# A nanobody against adenine phosphoribosyltransferase, mutation by mutation

A proline in a target loop was the landmark of this site, with several side chains from the nanobody's CDR2 gathered around it. The target was adenine phosphoribosyltransferase from Chromohalobacter salexigens, a purine salvage enzyme. All structures and binding effects here were predicted, and none of the binders was made or tested.

Target sequence: MSIYGDYIKSVIRTVPDWPQPGVNFRDITPVLQNSAAFRKLIDSFVHRYQELNLDAIAAIDARGFIIGAPVAYELGCSFVPVRKKGKLPFKTISETYTLEYGASTVELHSDAFREGDRILVMDDLIATGGTMLAAASLIQRSGGQVVETATIIDLPELGGAQKIRDAGHGVFAVCTFTENE

Starting nanobody: QVQLQESGGGLVQAGGSLRLSCTTSGFTGSVNAMSWFRQAPGEEREFVGAINVARGLTDYADSVKGRFTISRDNAKNTFYLQMNSLKTEDTAVYYCAKPVQLFWDGLLDLYAYWGQGTQVTVSS

Predicted complex (target, then binder):
């Protein structure tokens, strides 16, 4: 658990029944807009990873970039974007994963990693886990080693974190939300 | 394992009525919220309506407002979409979807659980 998890959770705004009845929207904007909260959020990841010898942060499009870039900067490692198909120029490798309403494809540059590079995969949220698993697969196919997957919010009732662990990857989340919170 | 299962689709004449069912299973506790979507061939999936039974809230797309009604049965495991005064433009595959408590990039990303869909065809 993060040492700031309860604090970050308290700053996150919940907007009930928005944009539709039944949706509890978990808004991280107040965390980003509060400089002390934003620093504590980034420090949660930096403190955890500063002694793990990461070579890069692979961050998932687009909100994963918000946390991945500052963390990579503070750790002194490189930043590698994982983007939806067609968003990266140059040579890429891709992974397609199934959504309940279709399929989606993510890419990273074919020259992003050297064999054995130690990679943290980051996104803002883990729900069903498909995007995170696809990113982890891309990294492994590129010769990288996934050290862990990390996020601000986990939604444990959706089962994504467990699916990632079942695939052999660690999961770190700053905080969690359940449906009744 | 959690599942959503639609049923009740079929062929109906314009002006007619049809009731779709969405049965929930495997969820912890009662399911209090559900949304309906539809998709015509070659079109993006579009919102039809939503209910939060626990808070007594409904919302409907302008194109179906006044004609479609969402409800839940007393056993709390089946949601209904009652479709009245059907038009040929209502022809689509209809899906039920359970909303989640998360931040989104687009409307469909608000829903973690979807049914497989049921076809509704409205003939003139």
């Amino acid at each position: 658990m993060s040492i700031y998890g309860d604090y970050i959770k308290s700053v996150i705004r919940t907007v009930p029944d928005w944009p539709q009845p039944g949706v509890n929207f978990r808004d991280i904007t107040p965390v980003l807009q509060n400089s002390a909260a934003f620093r504590k959020l980034i420090d949660s990841f930096v403190h955890r990873y500063q002694e793990l010898n990461l070579d890069a942060i692979a961050a998932i499009d687009a909100r994963g970039f918000i946390i991945g870039a500052p963390v990579a900067y503070e750790l002194g490692c490189s930043f590698v974007p994982v983007r939806k198909k067609g968003k990266l120029p140059f040579k890429t490798i891709s992974e397609t994963y199934t959504l309940e309403y279709g399929a989606s494809t993510v890419e990273l540059h074919s020259d992003a990693f050297r064999e054995g590079d130690r990679i943290l995969v980051m996104d803002d949220l883990i729900a069903t886990g498909g995007t995170m698993l696809a990113a982890a697969s891309l990294i492994q196919r590129s010769g990288g080693q996934v050290v862990e997957t990390a996020t601000i919010i986990d939604l444990p009732e959706l089962g994504g974190a467990q699916k990632i662990r079942d695939a052999g990857h660690g999961v770190f989340a700053v905080c969690t939300f359940t449906e009744n919170e | 394992q959690v599942q959503l299962q639609e049923s009740g689709g079929g062929l109906v004449q314009a002006g007619g009525s049809l009731r779709l069912s969405c049965t929930t299973s495997g969820f912890t506790g009662s399911v209090n919220a559900m949304s309906w979507f539809r998709q015509a061939p070659g079109e993006e999936r579009e919102f039809v309506g939503a209910i939060n039974v626990a808070r007594g809230l409904t919302d409907y797309a302008d194109s179906v407002k006044g004609r479609f009604t969402i409800s839940r049965d007393n056993a709390k495991n089946t949601f209904y979409l009652q479709m009245n005064s059907l038009k040929t433009e209502d022809t689509a595959v209809y899906y039920c979807a359970k909303p989640v408590q998360l931040f989104w990039d687009g409307l469909l990303d608000l829903y973690a659980y979807w049914g497989q869909g049921t076809q509704v065809t409205v003939s003139s």

Residues were numbered sequentially along each chain, not by an antibody scheme. At the start, CDR2 covered target D17, P21 and G22, while CDR3 reached target F25, R26, R63, Y101 and L158. Each round mutated the best design so far, called the reference, and was judged against it.

## Round 1: P99K

The annotation for P99K was affinity-reducing, by prediction. In CDR3, P99 had rested against target G22, whereas the lysine variant could not be placed reliably. A long, charged side chain may have fitted poorly so close to the target backbone, or CDR3 may have needed proline's rigidity. The starting design remained the reference.

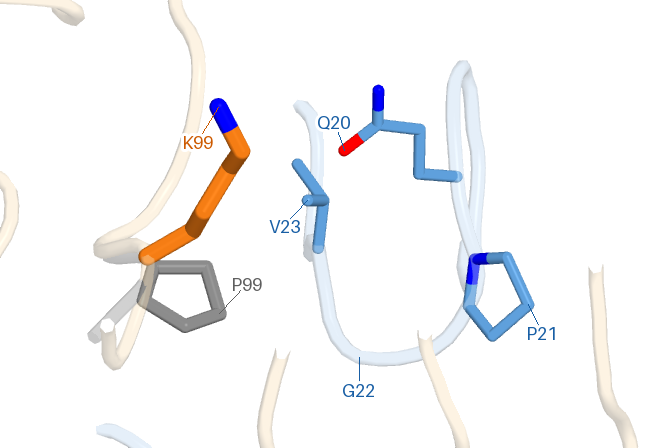
P99K near target Q20, P21, G22 and V23, with the old side chain in gray, the new one in orange and target residues in blue. Only one of the repeated predictions is pictured each time, with dashes for its possible hydrogen bonds; the discussion ignores those that don't recur across predictions.

## Round 2: A33L

The A33L variant was assessed next, and its predicted binding was weaker than that of the reference. A33, in CDR1, had also lain against target G22. The leucine variant gave no dependable pose. Glycine allows a very close approach, so there was plausibly room for a methyl group and little more. Alanine was kept.

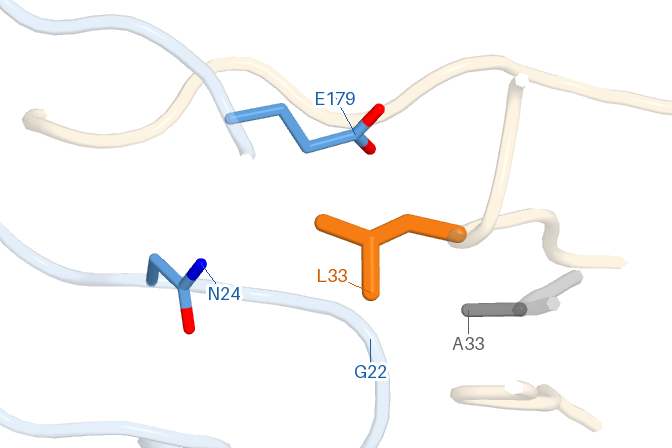
A33L beside target G22, N24 and E179.

## Round 3: F103S

Basically, F103S pushed predicted binding upward. The CDR3 phenylalanine had packed against target F25 and R63, while serine only grazed R63. Binder Q101 traded contact with target L155 for F25, and binder Y113 lost its hydrogen bond to the backbone of target E157.

Since less contact at position 103 came with a better result, a small polar residue probably suited the surroundings of the charged arginine better than a bulky ring. F103S was carried forward.

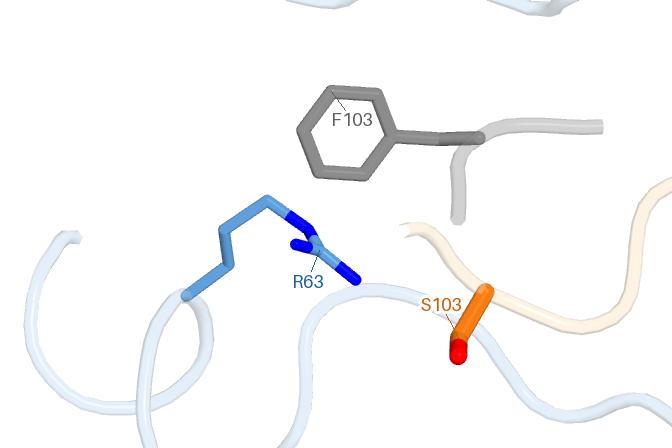
F103S beside target R63, with the old binder laid onto the new pose.

## Round 4: A50H and Q101V

When A50H and Q101V were modeled together, the complex was greatly destabilized. A50 in CDR2 had sat against target P21. Q101 in CDR3 had touched target F25, R26 and L125 and hydrogen-bonded to the R26 backbone.

No trustworthy pose emerged. Histidine may have crowded the proline, and valine lacks glutamine's reach and polar tip, but the two effects could not be separated. Both mutations were dropped.

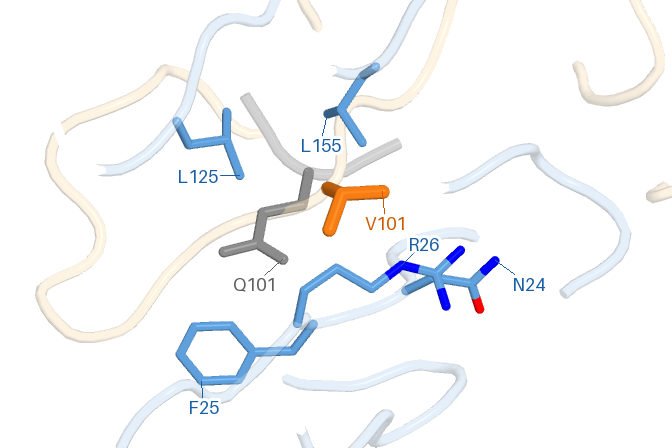
Q101V among target N24, F25, R26, L125 and L155.

## Round 5: L57K and D105I

The variant with L57K and D105I, set against the reference, was predicted to be a far weaker binder. L57 in CDR2 had covered target D17 and P21, and D105 in CDR3 had formed salt bridges with target R63 and K84.

The new binding geometry was uncertain. Isoleucine cannot pair with those positive charges, and lysine may have made a poorer cover for proline, so either mutation could have contributed. The reference stood.

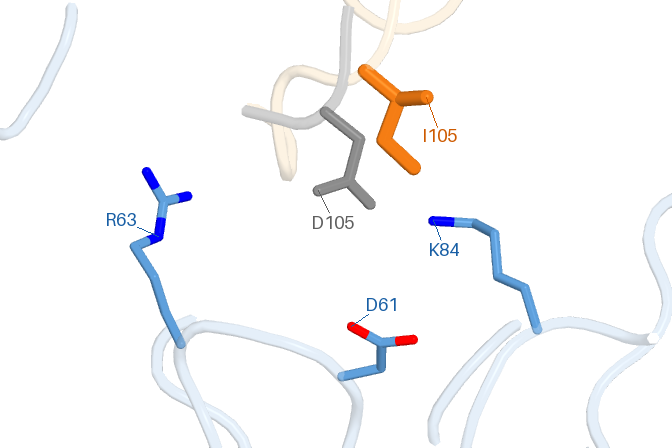
D105I near target D61, R63 and K84.

## Round 6: D105F

D105F was annotated as reducing predicted affinity. Phenylalanine lay against target A62 and R63, replacing the aspartate's salt bridges to R63 and K84. This single mutation suggested that nonpolar packing could not make up for a negative charge at this basic patch, a reading consistent with round 5. D105 stayed.

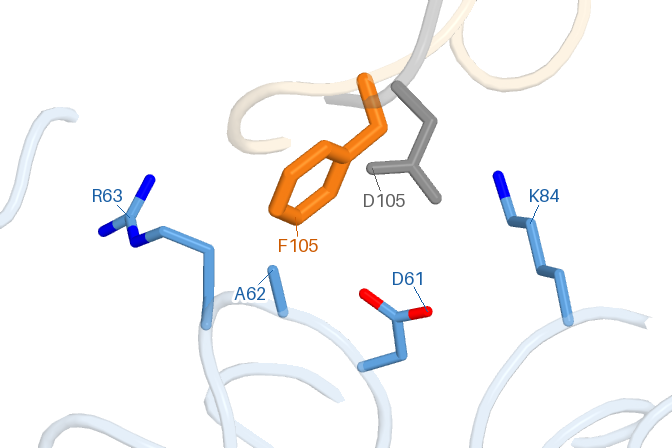
D105F with target D61, A62, R63 and K84.

## Round 7: N52M and L57R

Here the variant assessed carried N52M and L57R, and its computed binding was far weaker than that of the reference. Both CDR2 residues had contacted target D17 and P21, with N52 also touching G22 and hydrogen-bonding to D17.

The variant could not be positioned with confidence. Loss of the amide's hydrogen bond or crowding by longer side chains may have been responsible, though neither mutation was isolated. Neither was retained.

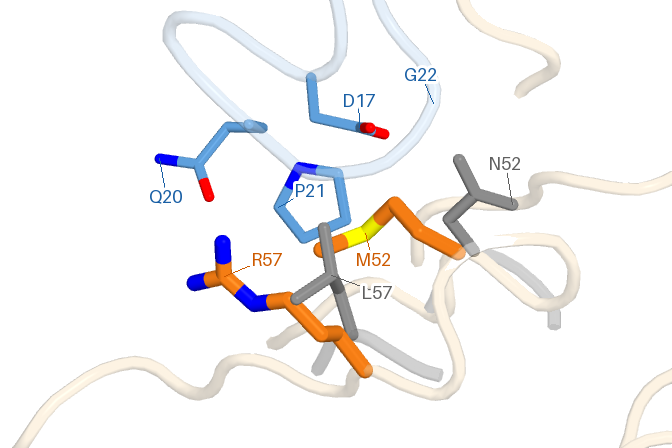
N52M and L57R near target D17, Q20, P21 and G22, with the variant laid onto the earlier design's pose.

## Round 8: W104M

In effect, W104M moved predicted binding nowhere. The CDR3 tryptophan had leaned on target W18, P19 and F25, while methionine touched F25 and R63. The large ring therefore appeared replaceable, at least by a flexible nonpolar chain. With no clear gain, the reference was unchanged.

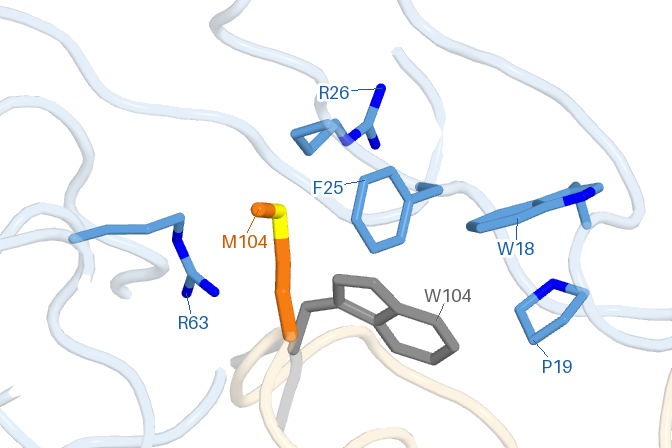
W104M among target W18, P19, F25, R26 and R63.

## Round 9: L102G

When L102G was modeled, the complex was stabilized. The CDR3 leucine had packed against target A127, and glycine made only glancing contact with L125 and A127. These contacts did not explain the gain. Glycine may have relieved crowding or allowed a backbone shape that leucine disfavored. L102G joined F103S in the reference.

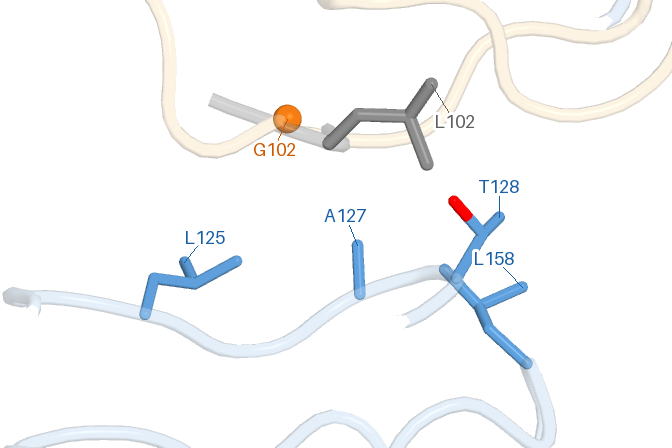
L102G near target L125, A127, T128 and L158.

## Round 10: R55L and Q101K

Set against the reference, the variant with R55L and Q101K was a much weaker predicted binder. R55 in CDR2 had formed a salt bridge with target D17, which leucine scarcely reached. Lysine at 101 contacted target N24, R26 and E179, but lacked glutamine's hydrogen bond to the R26 backbone and its packing with F25 and L125. Binder N52 also lost touch with target G22.

Two polar interactions disappeared at once, and either might have mattered. The pair was discarded.

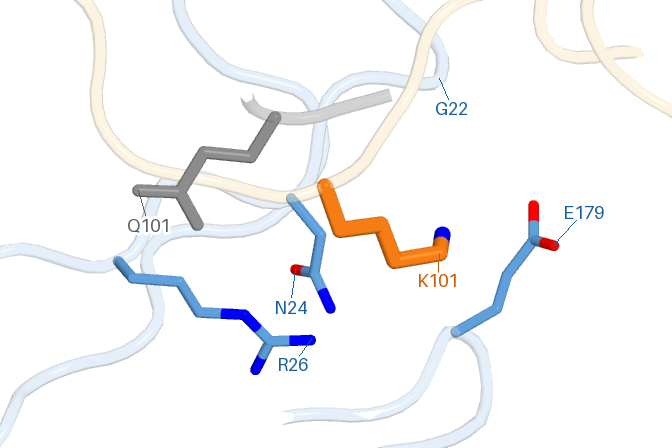
Q101K with target G22, N24, R26 and E179, with the old binder laid onto the new pose.

## Round 11: L108W

The computed annotation for L108W was affinity-reducing. Both side chains at this CDR3 position rested on target Y101, but with tryptophan, neighboring binder D109 lost its hydrogen bond to that tyrosine. Binder Y113 regained its bond to the target E157 backbone, apparently without compensating. The larger ring may have disturbed the fit around Y101. Leucine was kept.

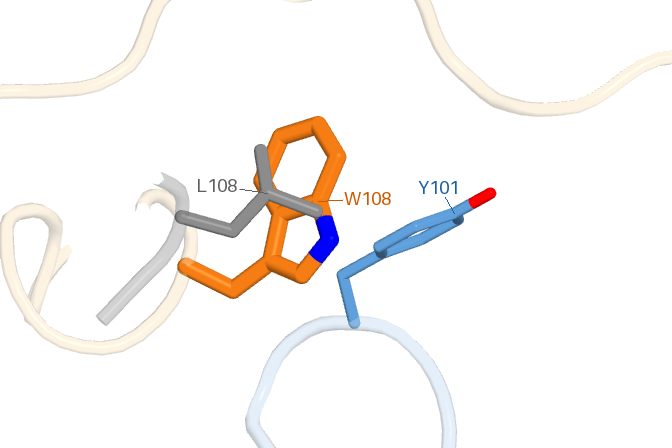
L108W beside target Y101.

## Round 12: S103Y

Assessed next was S103Y, whose predicted binding was weaker than that of the reference. Serine had sat lightly by target R63, D124 and L125. Tyrosine packed against target F25, and binder Q101 gained a hydrogen bond to target R26.

As in round 3, an aromatic ring reached F25 yet ranked below serine, supporting the inference that this position favored a small residue. S103 remained.

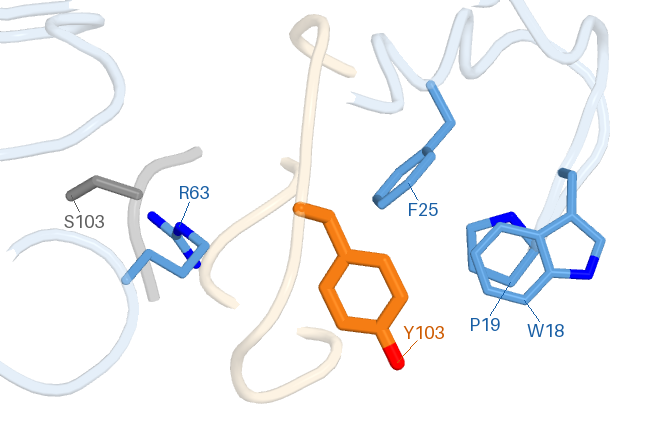
S103Y near target W18, P19, F25 and R63, with the old binder laid onto the new pose.

## Round 13: A112H

Basically, A112H left predicted binding where it was. Histidine kept the CDR3 alanine's contact with target L158 and added T128. Binder Q101 gained a hydrogen bond to target R26 and contact with F177. The position seemed to have spare room, though filling it brought no clear benefit. The mutation was not carried forward.

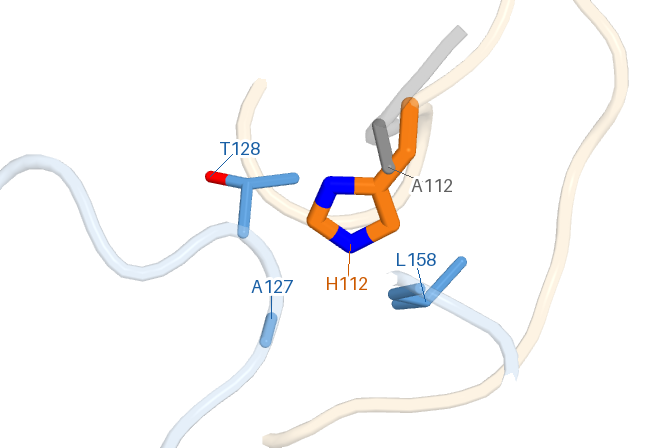
A112H beside target A127, T128 and L158.

## Round 14: W104V and L110Y

When W104V and L110Y were modeled, the stability of the complex was essentially unaffected. In this reference W104 only brushed target R63, and valine instead met F25. Tyrosine at CDR3 position 110 covered target P19, V23 and F25, as leucine had. Binder D59 and Q101 gained hydrogen bonds to target Q20 and R26, respectively.

The nonpolar patch seemed to accept either residue at 110, although opposing effects of the two mutations could have canceled. The reference stayed.

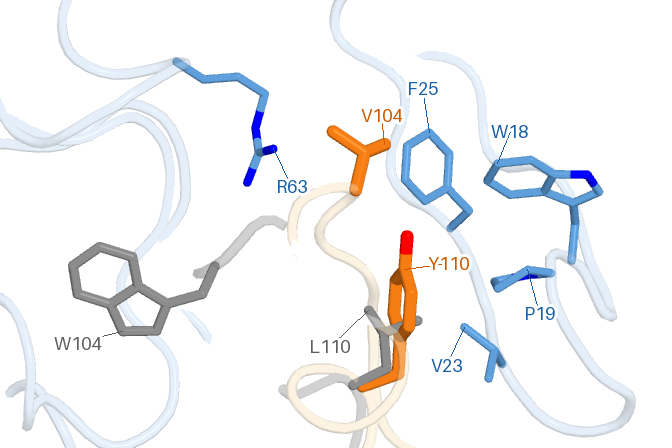
W104V and L110Y among target W18, P19, V23, F25 and R63, with the old binder laid onto the new pose.

## Round 15: N52R

The N52R variant, compared with the reference, was predicted to bind far more weakly. Arginine replaced the hydrogen bond to target D17 with a salt bridge and still touched P21 and G22, but the nanobody shifted. Binder F47 lost its packing against target Q20, as did binder R55 and L57 against D17. Binder N32 gained hydrogen bonds to target E179 and N180, and binder L110 reached Q20.

Accommodating the long arginine probably cost more than the new contacts returned. N52 was kept.

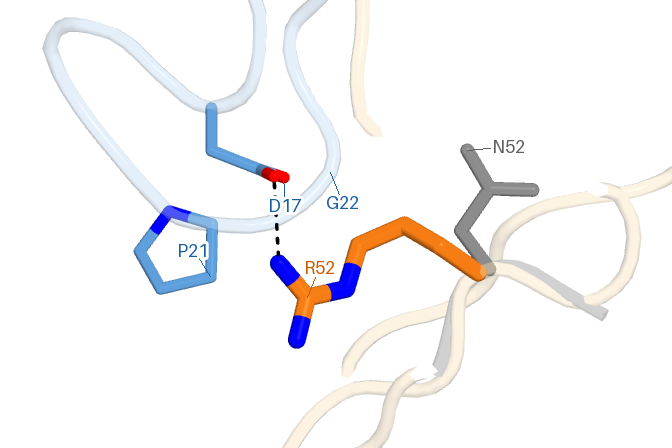
N52R with target D17, P21 and G22, with the old binder laid onto the new pose.

## Round 16: I51T

The annotation for I51T was affinity-neutral in the prediction. Isoleucine and threonine at this CDR2 position both made only marginal contact with target P21, which likely explained why the change in size and polarity mattered little. The reference kept I51.

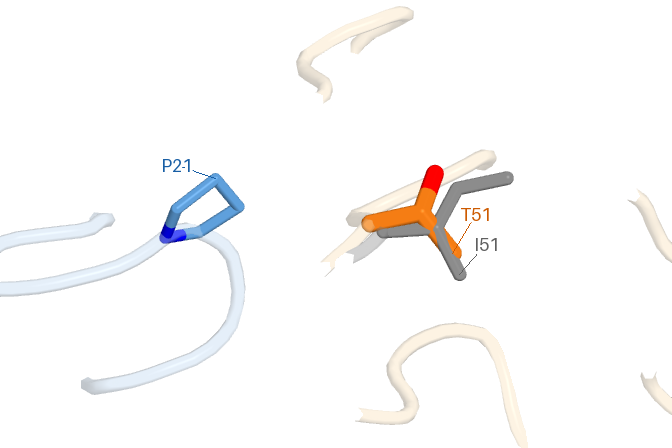
I51T beside target P21.

## Round 17: W104S and G106N

This round assessed W104S with G106N, and predicted binding was far stronger than that of the reference. W104 had skimmed target R63, and serine lightly touched F25 and R63. G106, also in CDR3, had made no lasting contact, and asparagine just reached target Y101.

The larger changes lay elsewhere. Binder V100 gained a backbone-to-backbone hydrogen bond with target N24, and binder D59 and Q101 bonded to target Q20 and R26. Binder R55 lost packing against target D17 but kept its salt bridge. CDR3 may have settled into a better-fitting shape, though neither mutation could be credited alone. Both were carried forward.

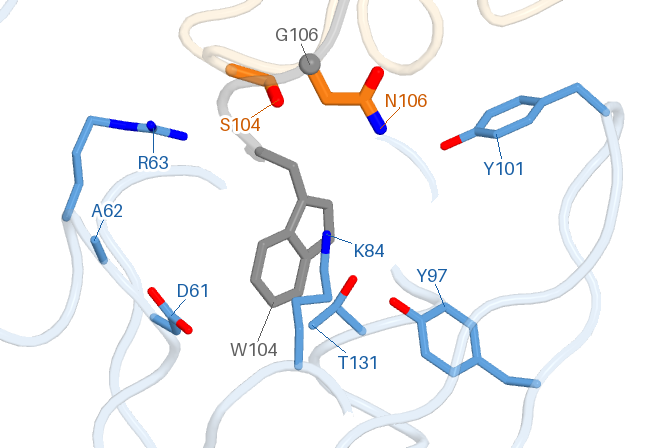
W104S and G106N with surrounding target residues, including R63, K84 and Y101.

## The best design

The round 17 variant ranked highest, with a confidently modeled interface and predicted binding far better than at the start. It carried L102G, F103S, W104S and G106N, all in CDR3.

Final nanobody: QVQLQESGGGLVQAGGSLRLSCTTSGFTGSVNAMSWFRQAPGEEREFVGAINVARGLTDYADSVKGRFTISRDNAKNTFYLQMNSLKTEDTAVYYCAKPVQGSSDNLLDLYAYWGQGTQVTVSS

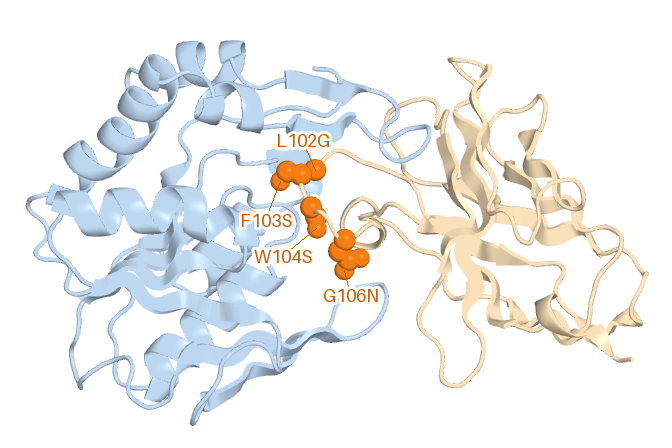
The whole final complex, with the target in pale blue, the binder in pale orange and side chains that differ from the start as orange spheres.

## What this target wants from a binder

The predictions favored small residues in the middle of CDR3, probably because they let the loop approach closely enough for backbone hydrogen bonds. In the final model, the V100 backbone bonded to target N24, and the G102 backbone to N24 and R26. S103 bonded to target R63 and D124, while Q101 bonded to R26 and the F177 backbone. Serine at 104 and asparagine at 106 were favored as a pair.

Around the target loop from D17 to G22, the favored arrangement kept compact A33, A50 and P99, the short amide of N52 and nonpolar L57. Charges were matched by binder R55 at target D17 and binder K98 at target E179. Aspartate was preferred at 105, although its earlier salt bridges were not among the final contacts. Target Y101 was held by binder L108, D109 and framework R45 and W114, while binder L110 covered target P19, V23 and F25.

The predictions disfavored longer side chains at binder positions 33, 52 and 99, aromatic rings at 103 and 105, and tryptophan at 108. Replacing Q101 also fared badly, though only paired mutations were tried. Positions 51 and 112 tolerated their substitutions, and extra side-chain contact alone was a poor guide to predicted binding.